# Side-chain changes in a minibinder against a Streptomyces zinc-finger domain-containing protein

The binder covers one face of a long target helix and the short loop leading into it. This surface has hydrophobic side chains near its middle, a glutamine-rich stretch beyond them, and basic residues toward both ends. It belongs to a zinc-finger domain-containing protein from Streptomyces, of which the sequence shown may be a single domain.

Target sequence: MTDKPSRLELLYFARRVIVQQAQTSLAQLDRWISVEKEREAARRRAEDRRPPPPEWLLERGIGAESPPALIHQGGCAMADGVRIQPISEGQARRALYEHVEACPFCNPDTALHFVPE

The starting design is an 80-residue minibinder that meets this surface with helix 2, helix 3 and the loop between them.

Starting sequence: SEMIRGLIEGNKELVRLTKSKEIKSASQQSVENLEEYLQFEEAYKNDGDDEAPAILAFVATHLKNFFMRLKALVEKELAQ

The two are predicted to dock like this:
Amino acid sequence: MTDKPSRLELLYFARRVIVQQAQTSLAQLDRWISVEKEREAARRRAEDRRPPPPEWLLERGIGAESPPALIHQGGCAMADGVRIQPISEGQARRALYEHVEACPFCNPDTALHFVPE
Amino acid sequence: SEMIRGLIEGNKELVRLTKSKEIKSASQQSVENLEEYLQFEEAYKNDGDDEAPAILAFVATHLKNFFMRLKALVEKELAQ
Repeated sequence: MTDKPSRLELLYFARRVIVQQAQTSLAQLDRWISVEKEREAARRRAEDRRPPPPEWLLERGIGAESPPALIHQGGCAMADGVRIQPISEGQARRALYEHVEACPFCNPDTALHFVPE
Repeated sequence: SEMIRGLIEGNKELVRLTKSKEIKSASQQSVENLEEYLQFEEAYKNDGDDEAPAILAFVATHLKNFFMRLKALVEKELAQ
């Protein structure tokens, strides 16, 4: 019959258990890190492909002539729907000069530094 | 030692339930370590060594905690 294992053997057994558990835990972490790296790369790819948002929006009024009604900043929550047209900064400044209203929600006149007289 | 035998059966169940090769391997390895633990526990059962009980308790705590982590991972896997 083999004798009782030594205390040193018991200590090496304890050490082996810890090493094996750490290896398993690190493998799980590495999988989580890999998933997160791919998520970050996917966001970067989506941002690179997204066209720049328009800086300024014109809202046209209801009616056969569809007259200019409001100027918005790009991304304005109130500029939603089919009567919204992207415009340039120069077009937005000209519209404000010609008395088209600035949206009170997004204040494009303030953003353009359009100071009333 | 009833706890250790329960951990053996628990890990064997994880081996059956998981589809992850990594968790299956870790659970099977845990069964082997728990069986070896029982041999050390028996060998020191009536021994006057005053250090072995602390070493055995340390190992048992780690084996139990590791099982609880593997179990949680398998439960998340099965919830998908």

However plausible, all structures and binding effects described here are computed predictions, not measurements. Each trial is built on, and compared with, the best design so far.

## 1. Q29H+D49E

In essence, Q29H+D49E leaves predicted binding as it was. In binder helix 2, Q29 rests against target Q20, which histidine only grazes. In the binder loop, D49 forms a salt bridge with target R7 that the longer glutamate does not maintain. Both losses appear tolerable here, and the starting design is retained.

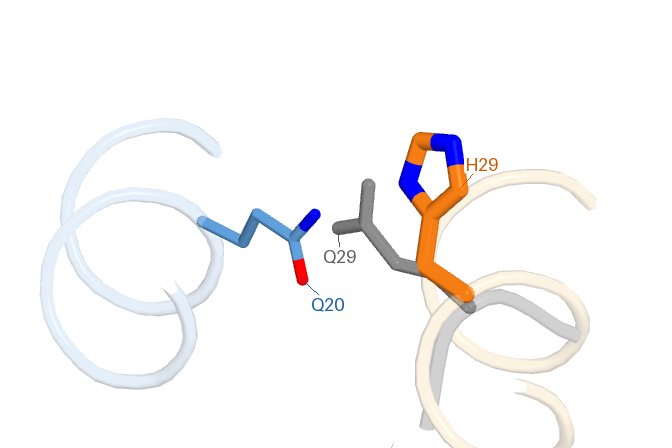
Binder change Q29H beside target Q20, with the old side chain in gray, the new one in orange and the target residue in blue. Dashes in these pictures mark polar contacts in a single prediction; the text follows the consensus of the predictions, so the two can differ.

## 2. N33G+F58L+L63F

Modelling N33G+F58L+L63F suggests roughly unchanged binding. Glycine at binder position 33 gives up packing on target V17 and a hydrogen bond to target Q20. In helix 3, L58 scarcely reaches target I18, while F63 lies against target V17 as leucine did. A new contact between binder V59 and target V17 may partly compensate. The starting design stays.

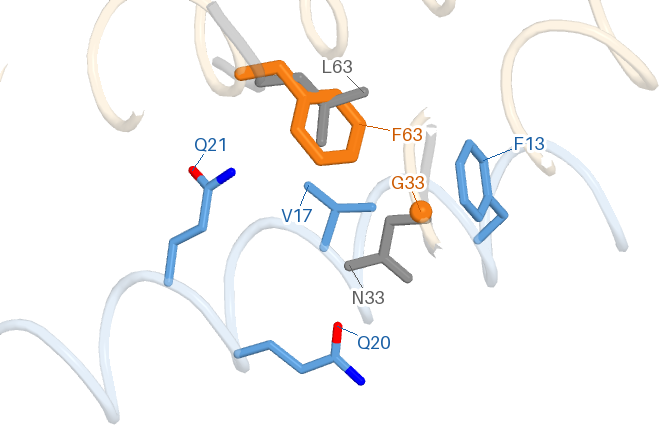
Binder changes L63F and N33G with target F13, V17, Q20 and Q21.

## 3. L63S

For the L63S variant, predicted binding strength grows. This helix 3 position exchanges packing on target V17 for a hydrogen bond to target Q21, while the backbone of binder H62 loses its own bond to that glutamine. A small hydroxyl group probably suits this boundary between hydrophobic and polar surface. L63S is carried forward.

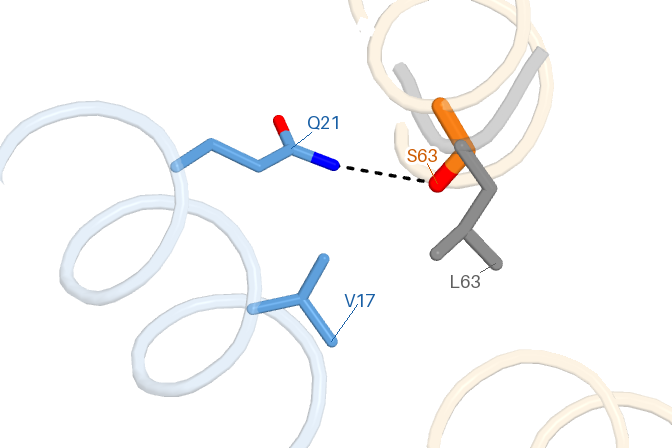
Binder change L63S with target V17 and Q21.

## 4. S20D+H62S

The S20D+H62S variant is expected to bind more strongly than the best design so far. Binder H62 leans on target I18, whereas S62 joins its neighbour S63 in hydrogen bonding to target Q21. Binder loop position 20 has no stable contact before or after. The new bond is thus the likelier cause, although it is not tested alone. Both changes are kept.

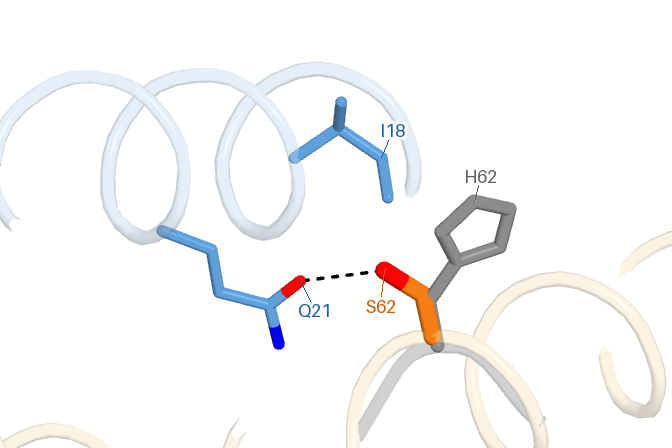
Binder change H62S with target I18 and Q21.

## 5. E22D+Q29R+Y44Q

The predicted effect of E22D+Q29R+Y44Q is to reduce binding. Near the end of binder helix 2, Y44 lies against target K4 and hydrogen bonds to the target backbone at P5, S6 and R7. Glutamine holds none of these contacts, which plausibly explains much of the decline. Binder D22 preserves a salt bridge with target R31, while R29 only brushes target Q20. The changes are dropped.

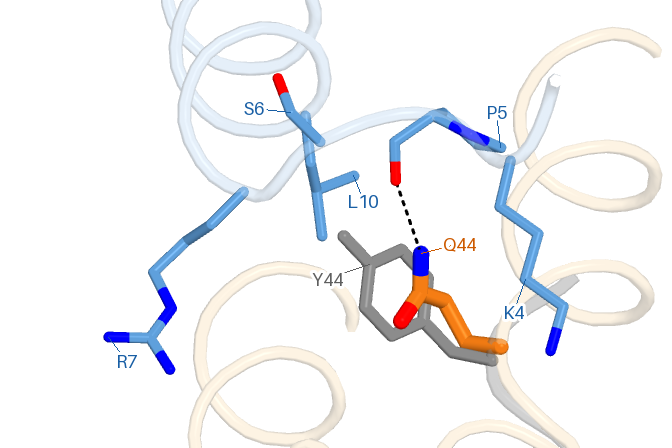
Binder change Y44Q with target K4, P5, S6, R7 and L10.

## 6. E22L+F66H

Modelling E22L+F66H suggests far poorer binding. Beforehand, binder E22 pairs with target R31, and F66 in helix 3 covers target Q21 and T24. The variant cannot be placed reliably on the target, so its contacts are unknown. Either the lost charge or the smaller, more polar ring could be responsible, and the pair is set aside.

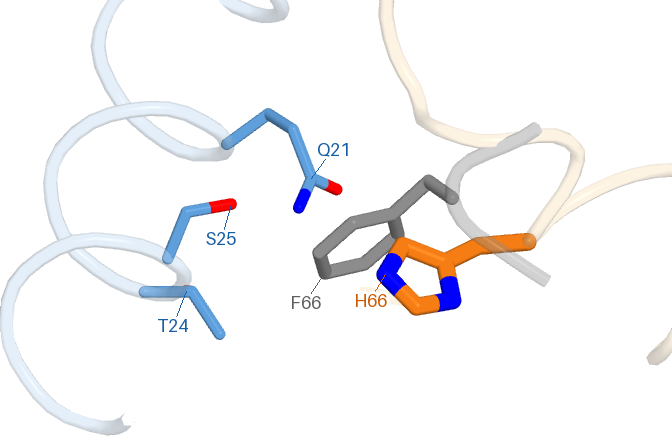
Binder change F66H with target Q21, T24 and S25.

## 7. A26T+Q29A+I55D

For the A26T+Q29A+I55D variant, predicted binding strength falls sharply, and no dependable bound arrangement emerges. Binder A26 and Q29 ordinarily touch target T24 and Q20, respectively, while I55 in helix 3 sits among target R7, L10 and L11. Burying a carboxylate beside leucines is probably costly, though the other changes may contribute. None is kept.

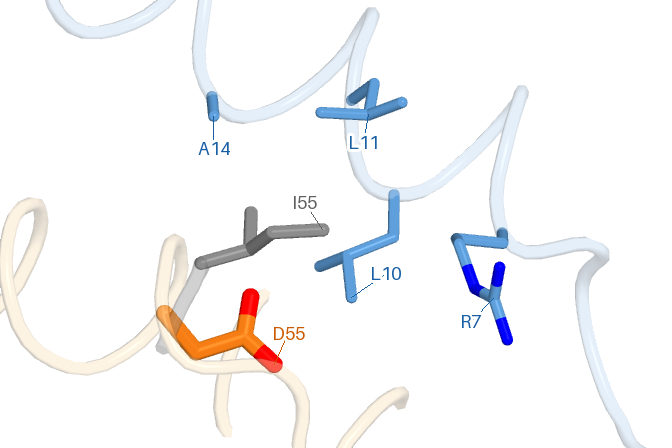
Binder change I55D, overlaid on the earlier design's pose, with target R7, L10, L11 and A14.

## 8. E22L+K64Y+R69N

The E22L+K64Y+R69N variant is expected to bind more strongly than the best design so far. Early in binder helix 2, L22 replaces the salt bridge to target R31 with packing across target T24, A27, Q28 and R31. Binder D20 takes over the salt bridge. Neither Y64 nor N69 in helix 3 contacts the target steadily, so leucine is the likeliest contributor. Its presence here also points to F66H as the liability in trial 6. All three changes are carried forward.

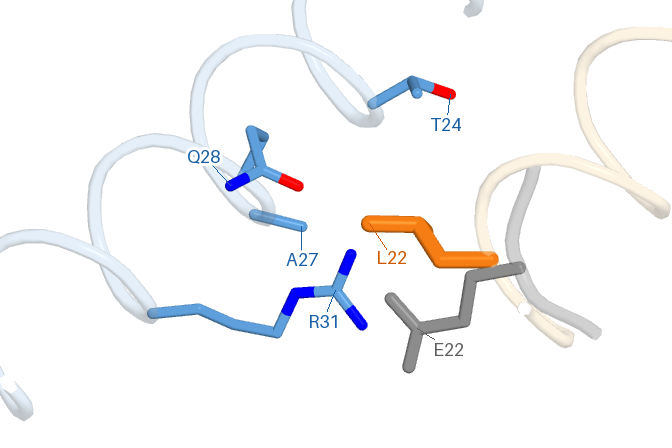
Binder change E22L with target T24, A27, Q28 and R31.

## 9. F40Y+L56K+S62E

Together, F40Y+L56K+S62E greatly reduce predicted binding. In binder helix 2, Y40 keeps the phenylalanine's contacts with target P5, L10 and F13 but loses E9. Binder K56 largely withdraws from target L10. Binder E62 rests on target I18, and the hydrogen bonds from positions 62 and 63 to target Q21 disappear. With both packing and polar contacts disturbed, no single cause stands out. The variant is discarded.

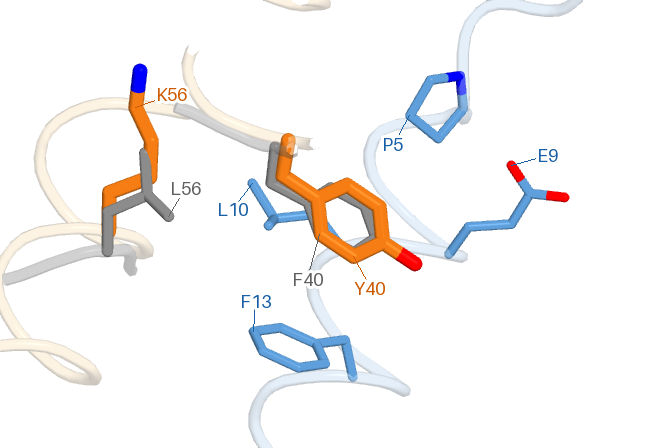
Binder changes F40Y and L56K with target P5, E9, L10 and F13.

## 10. F58K

Modelling F58K suggests poorer binding. F58 in binder helix 3 lies against target I18, whereas lysine finds no lasting partner. An added contact between binder V59 and target F13 does not make up the difference. Since leucine is tolerated in trial 2, the position probably needs hydrophobic character more than a ring. F58 is retained.

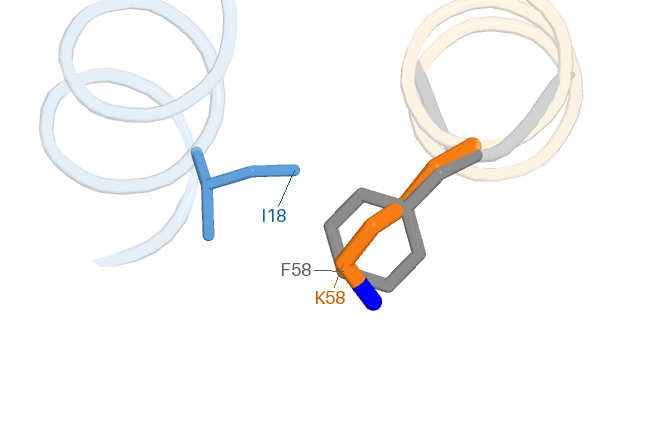
Binder change F58K with target I18.

## 11. E36W+L56I

For the E36W+L56I variant, computed binding strength shrinks. Tryptophan in binder helix 2 still meets target F13 but cannot reproduce the glutamate's salt bridge with target R16. Binder I56 continues to touch target L10. The lost charge pair is a reasonable explanation, although contacts with the target loop also shift. Neither change is adopted.

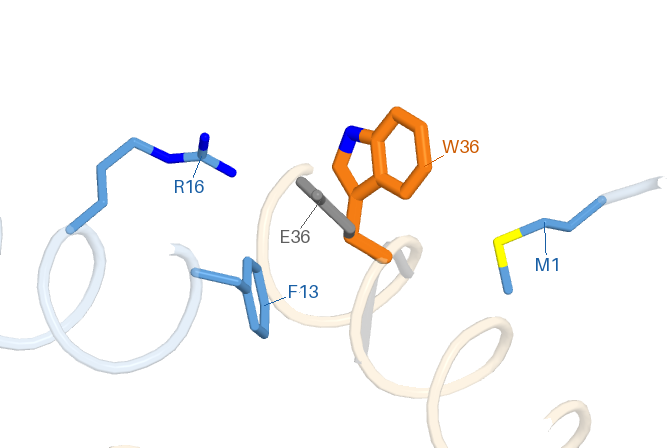
Binder change E36W with target M1, F13 and R16.

## 12. F40I

The F40I variant is expected to bind far more weakly than the best design so far. Binder F40 fits among target P5, E9, L10 and F13, and with isoleucine no trustworthy complex is obtained. A shorter, β-branched side chain presumably cannot fill the space occupied by the flat ring. F40 stays.

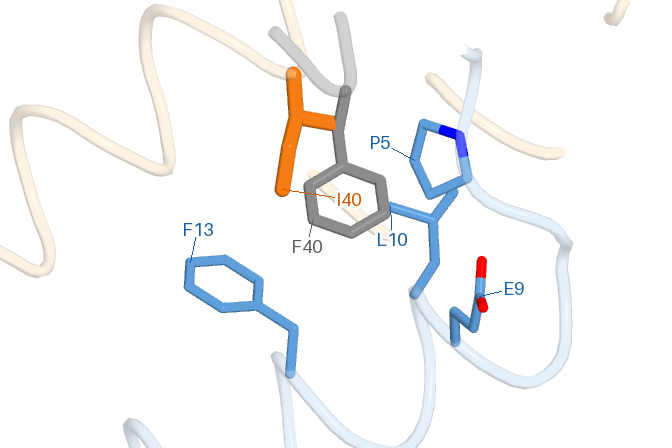
Binder change F40I with target P5, E9, L10 and F13.

## 13. L22E+I55V+S63D

The net effect of L22E+I55V+S63D is to lower predicted binding. Restoring binder E22 removes the leucine's packing, and binder D20 loses its salt bridge with target R31. The smaller V55 keeps target L10 and L11 but no longer reaches R7, while binder D63 still hydrogen bonds to target Q21. The result fits a useful role for binder L22 without isolating it. The changes are dropped.

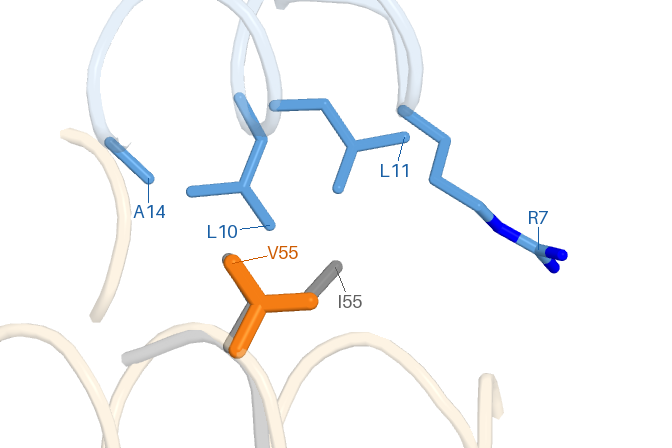
Binder change I55V with target R7, L10, L11 and A14.

## 14. D49G+L56T

Modelling D49G+L56T suggests much poorer binding. Binder G49 loses the salt bridge to target R7, T56 loses the packing on target L10, and binder S63 releases target Q21. Because that salt bridge is expendable in trial 1, the smaller, more polar threonine is the stronger suspect, although glycine may also loosen the binder loop. Neither is kept.

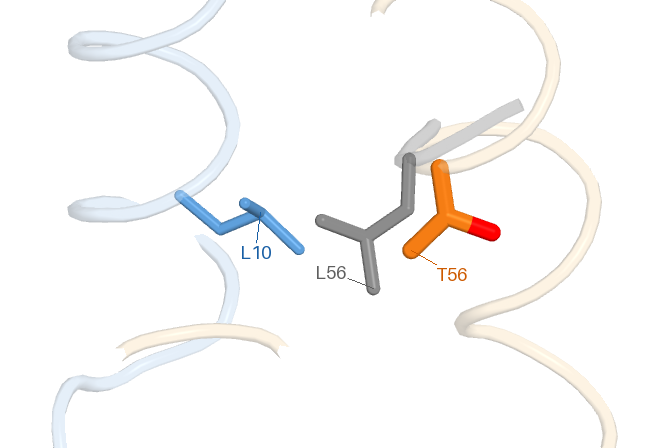
Binder change L56T with target L10.

## 15. F40L

For the F40L variant, predicted binding strength drops steeply. The binder's placement becomes too uncertain to show what replaces the ring's contacts with target P5, E9, L10 and F13. Leucine is hydrophobic and lacks β-branching, so this result and trial 12 together suggest that the ring's size and flat shape are what matter. F40 is again retained.

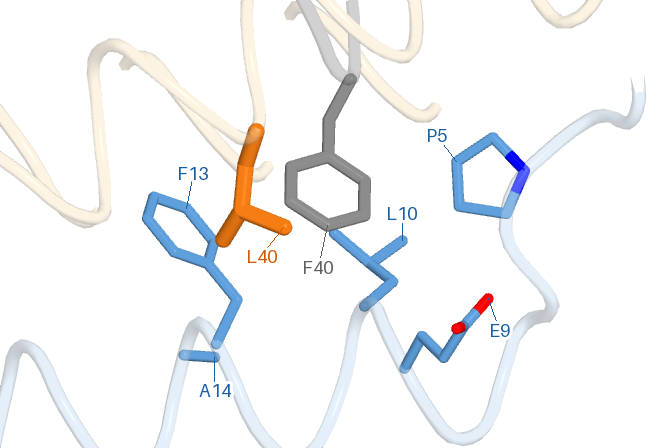
Binder change F40L, overlaid on the earlier design's pose, with target P5, E9, L10, F13 and A14.

## 16. E36Q+V59F

The E36Q+V59F variant is expected to bind much more weakly than the best design so far. Neutral Q36 on the binder keeps target F13 but loses the salt bridge with target R16. In helix 3, V59 faces the small target A14, whereas F59 meets target F13 and V17. Binder Y37, F40 and A43 each lose a contact, suggesting that the added bulk displaces helix 2. Both changes may contribute, and both are discarded.

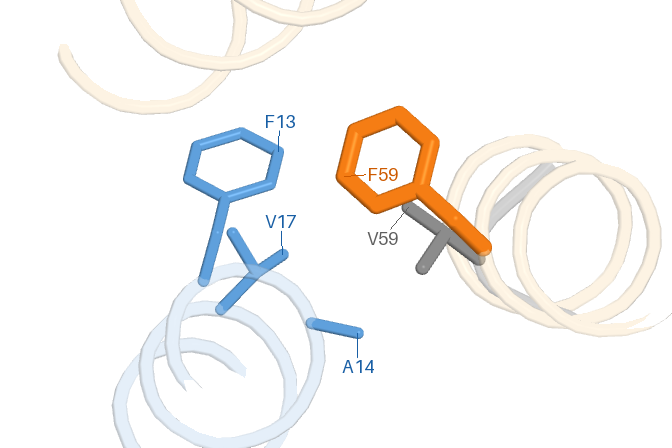
Binder change V59F with target F13, A14 and V17.

## 17. Y44V+D47R

In the prediction, Y44V+D47R cuts binding severely and leaves no well-defined complex. Valine has neither the ring nor the hydroxyl of binder Y44, which engages target K4, L10 and the backbone from P5 to R7. In the binder loop, arginine puts a positive charge where D47 pairs with target K4. Either change could unseat this end of the interface, and neither is adopted.

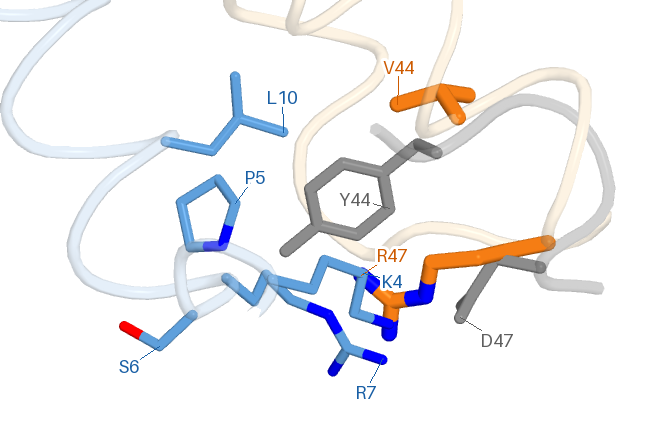
Binder changes Y44V and D47R, overlaid on the earlier design's pose, with target K4, P5, S6, R7 and L10.

## 18. D20T+A52E+I55L

Modelling D20T+A52E+I55L suggests far poorer binding. Binder T20 forfeits the salt bridge with target R31, while L55 keeps the isoleucine's partners. In helix 3, A52 only skims target L10, whereas E52 forms a salt bridge with target R7. Binder Y44, D49 and E51 each lose an interaction with that arginine, so the new carboxylate may compete with an existing network. The variant is set aside.

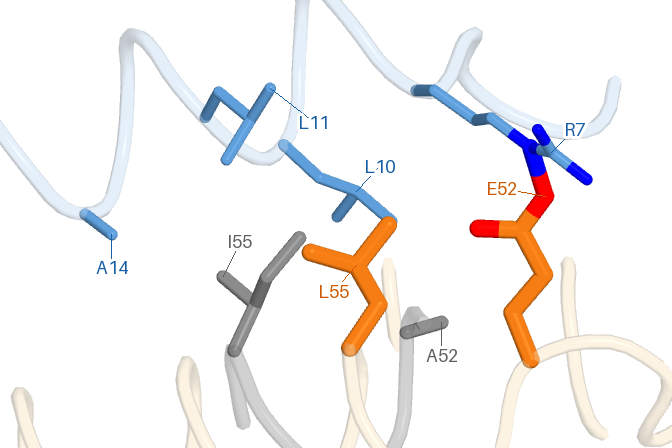
Binder changes I55L and A52E with target R7, L10, L11 and A14.

## 19. I55F+F66T

For the I55F+F66T variant, predicted binding strength declines. Binder F55 still covers target R7, L10 and L11, though nearby contacts of binder Y44 and D47 shift. Binder T66 retains target Q21 but loses T24, which binder L22 also releases. Uncovering that threonine may explain the decline, as may the extra bulk at binder position 55. Neither change is kept.

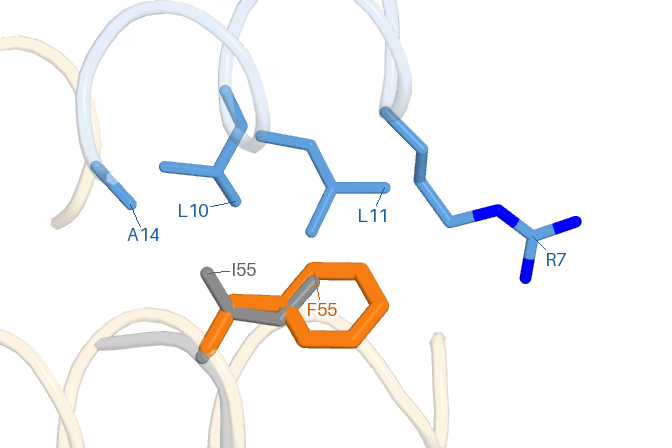
Binder change I55F with target R7, L10, L11 and A14.

## The final design and what the predictions favor

The best design overall comes from trial 8 and carries S20D+E22L+H62S+S63's companion changes K64Y and R69N, in full S20D+E22L+H62S+L63S+K64Y+R69N. It is predicted to bind far better than the starting design, and its interface is modelled with confidence.

Final sequence: SEMIRGLIEGNKELVRLTKDKLIKSASQQSVENLEEYLQFEEAYKNDGDDEAPAILAFVATSSYNFFMNLKALVEKELAQ

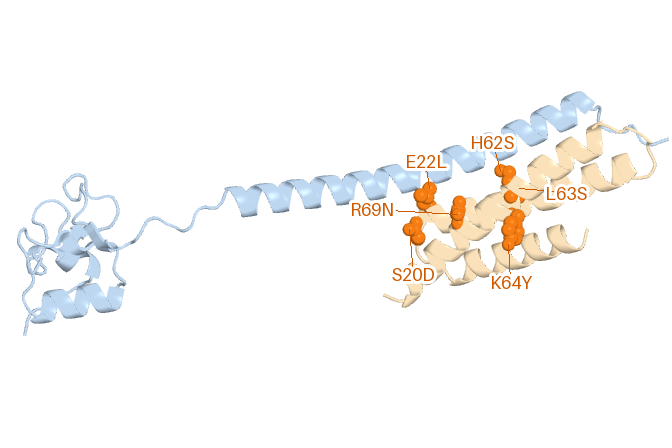
The whole final complex, with the target in pale blue, the binder in pale orange and side chains that differ from the start as orange spheres.

The predictions favor a closely fitted hydrophobic core over target L10, L11, F13, A14 and I18. Single changes give the clearest evidence: binder position 40 prefers phenylalanine to aliphatic side chains, and position 58 prefers it to lysine. Combined changes suggest keeping isoleucine at 55, leucine at 56 and a compact valine at 59.

Around this core, binder Y44 anchors the target loop, and binder D47, E36 and D20 pair with target K4, R16 and R31, respectively. Along the glutamine-rich stretch, the predictions favor small hydrogen-bonding serines at binder positions 62 and 63 opposite target Q21, with hydrophobic L22 and F66 on the binder covering the surface around target T24.

The predictions disfavor removing the rings at binder positions 40 and 44, placing polar or charged side chains at 55, 56, 58 or 66, adding bulk at 59, and removing the acids at 20, 36 and 47. Most of these cautions rest on combined changes. They also argue against adding another acid near target R7, where a new salt bridge may come at the expense of existing contacts.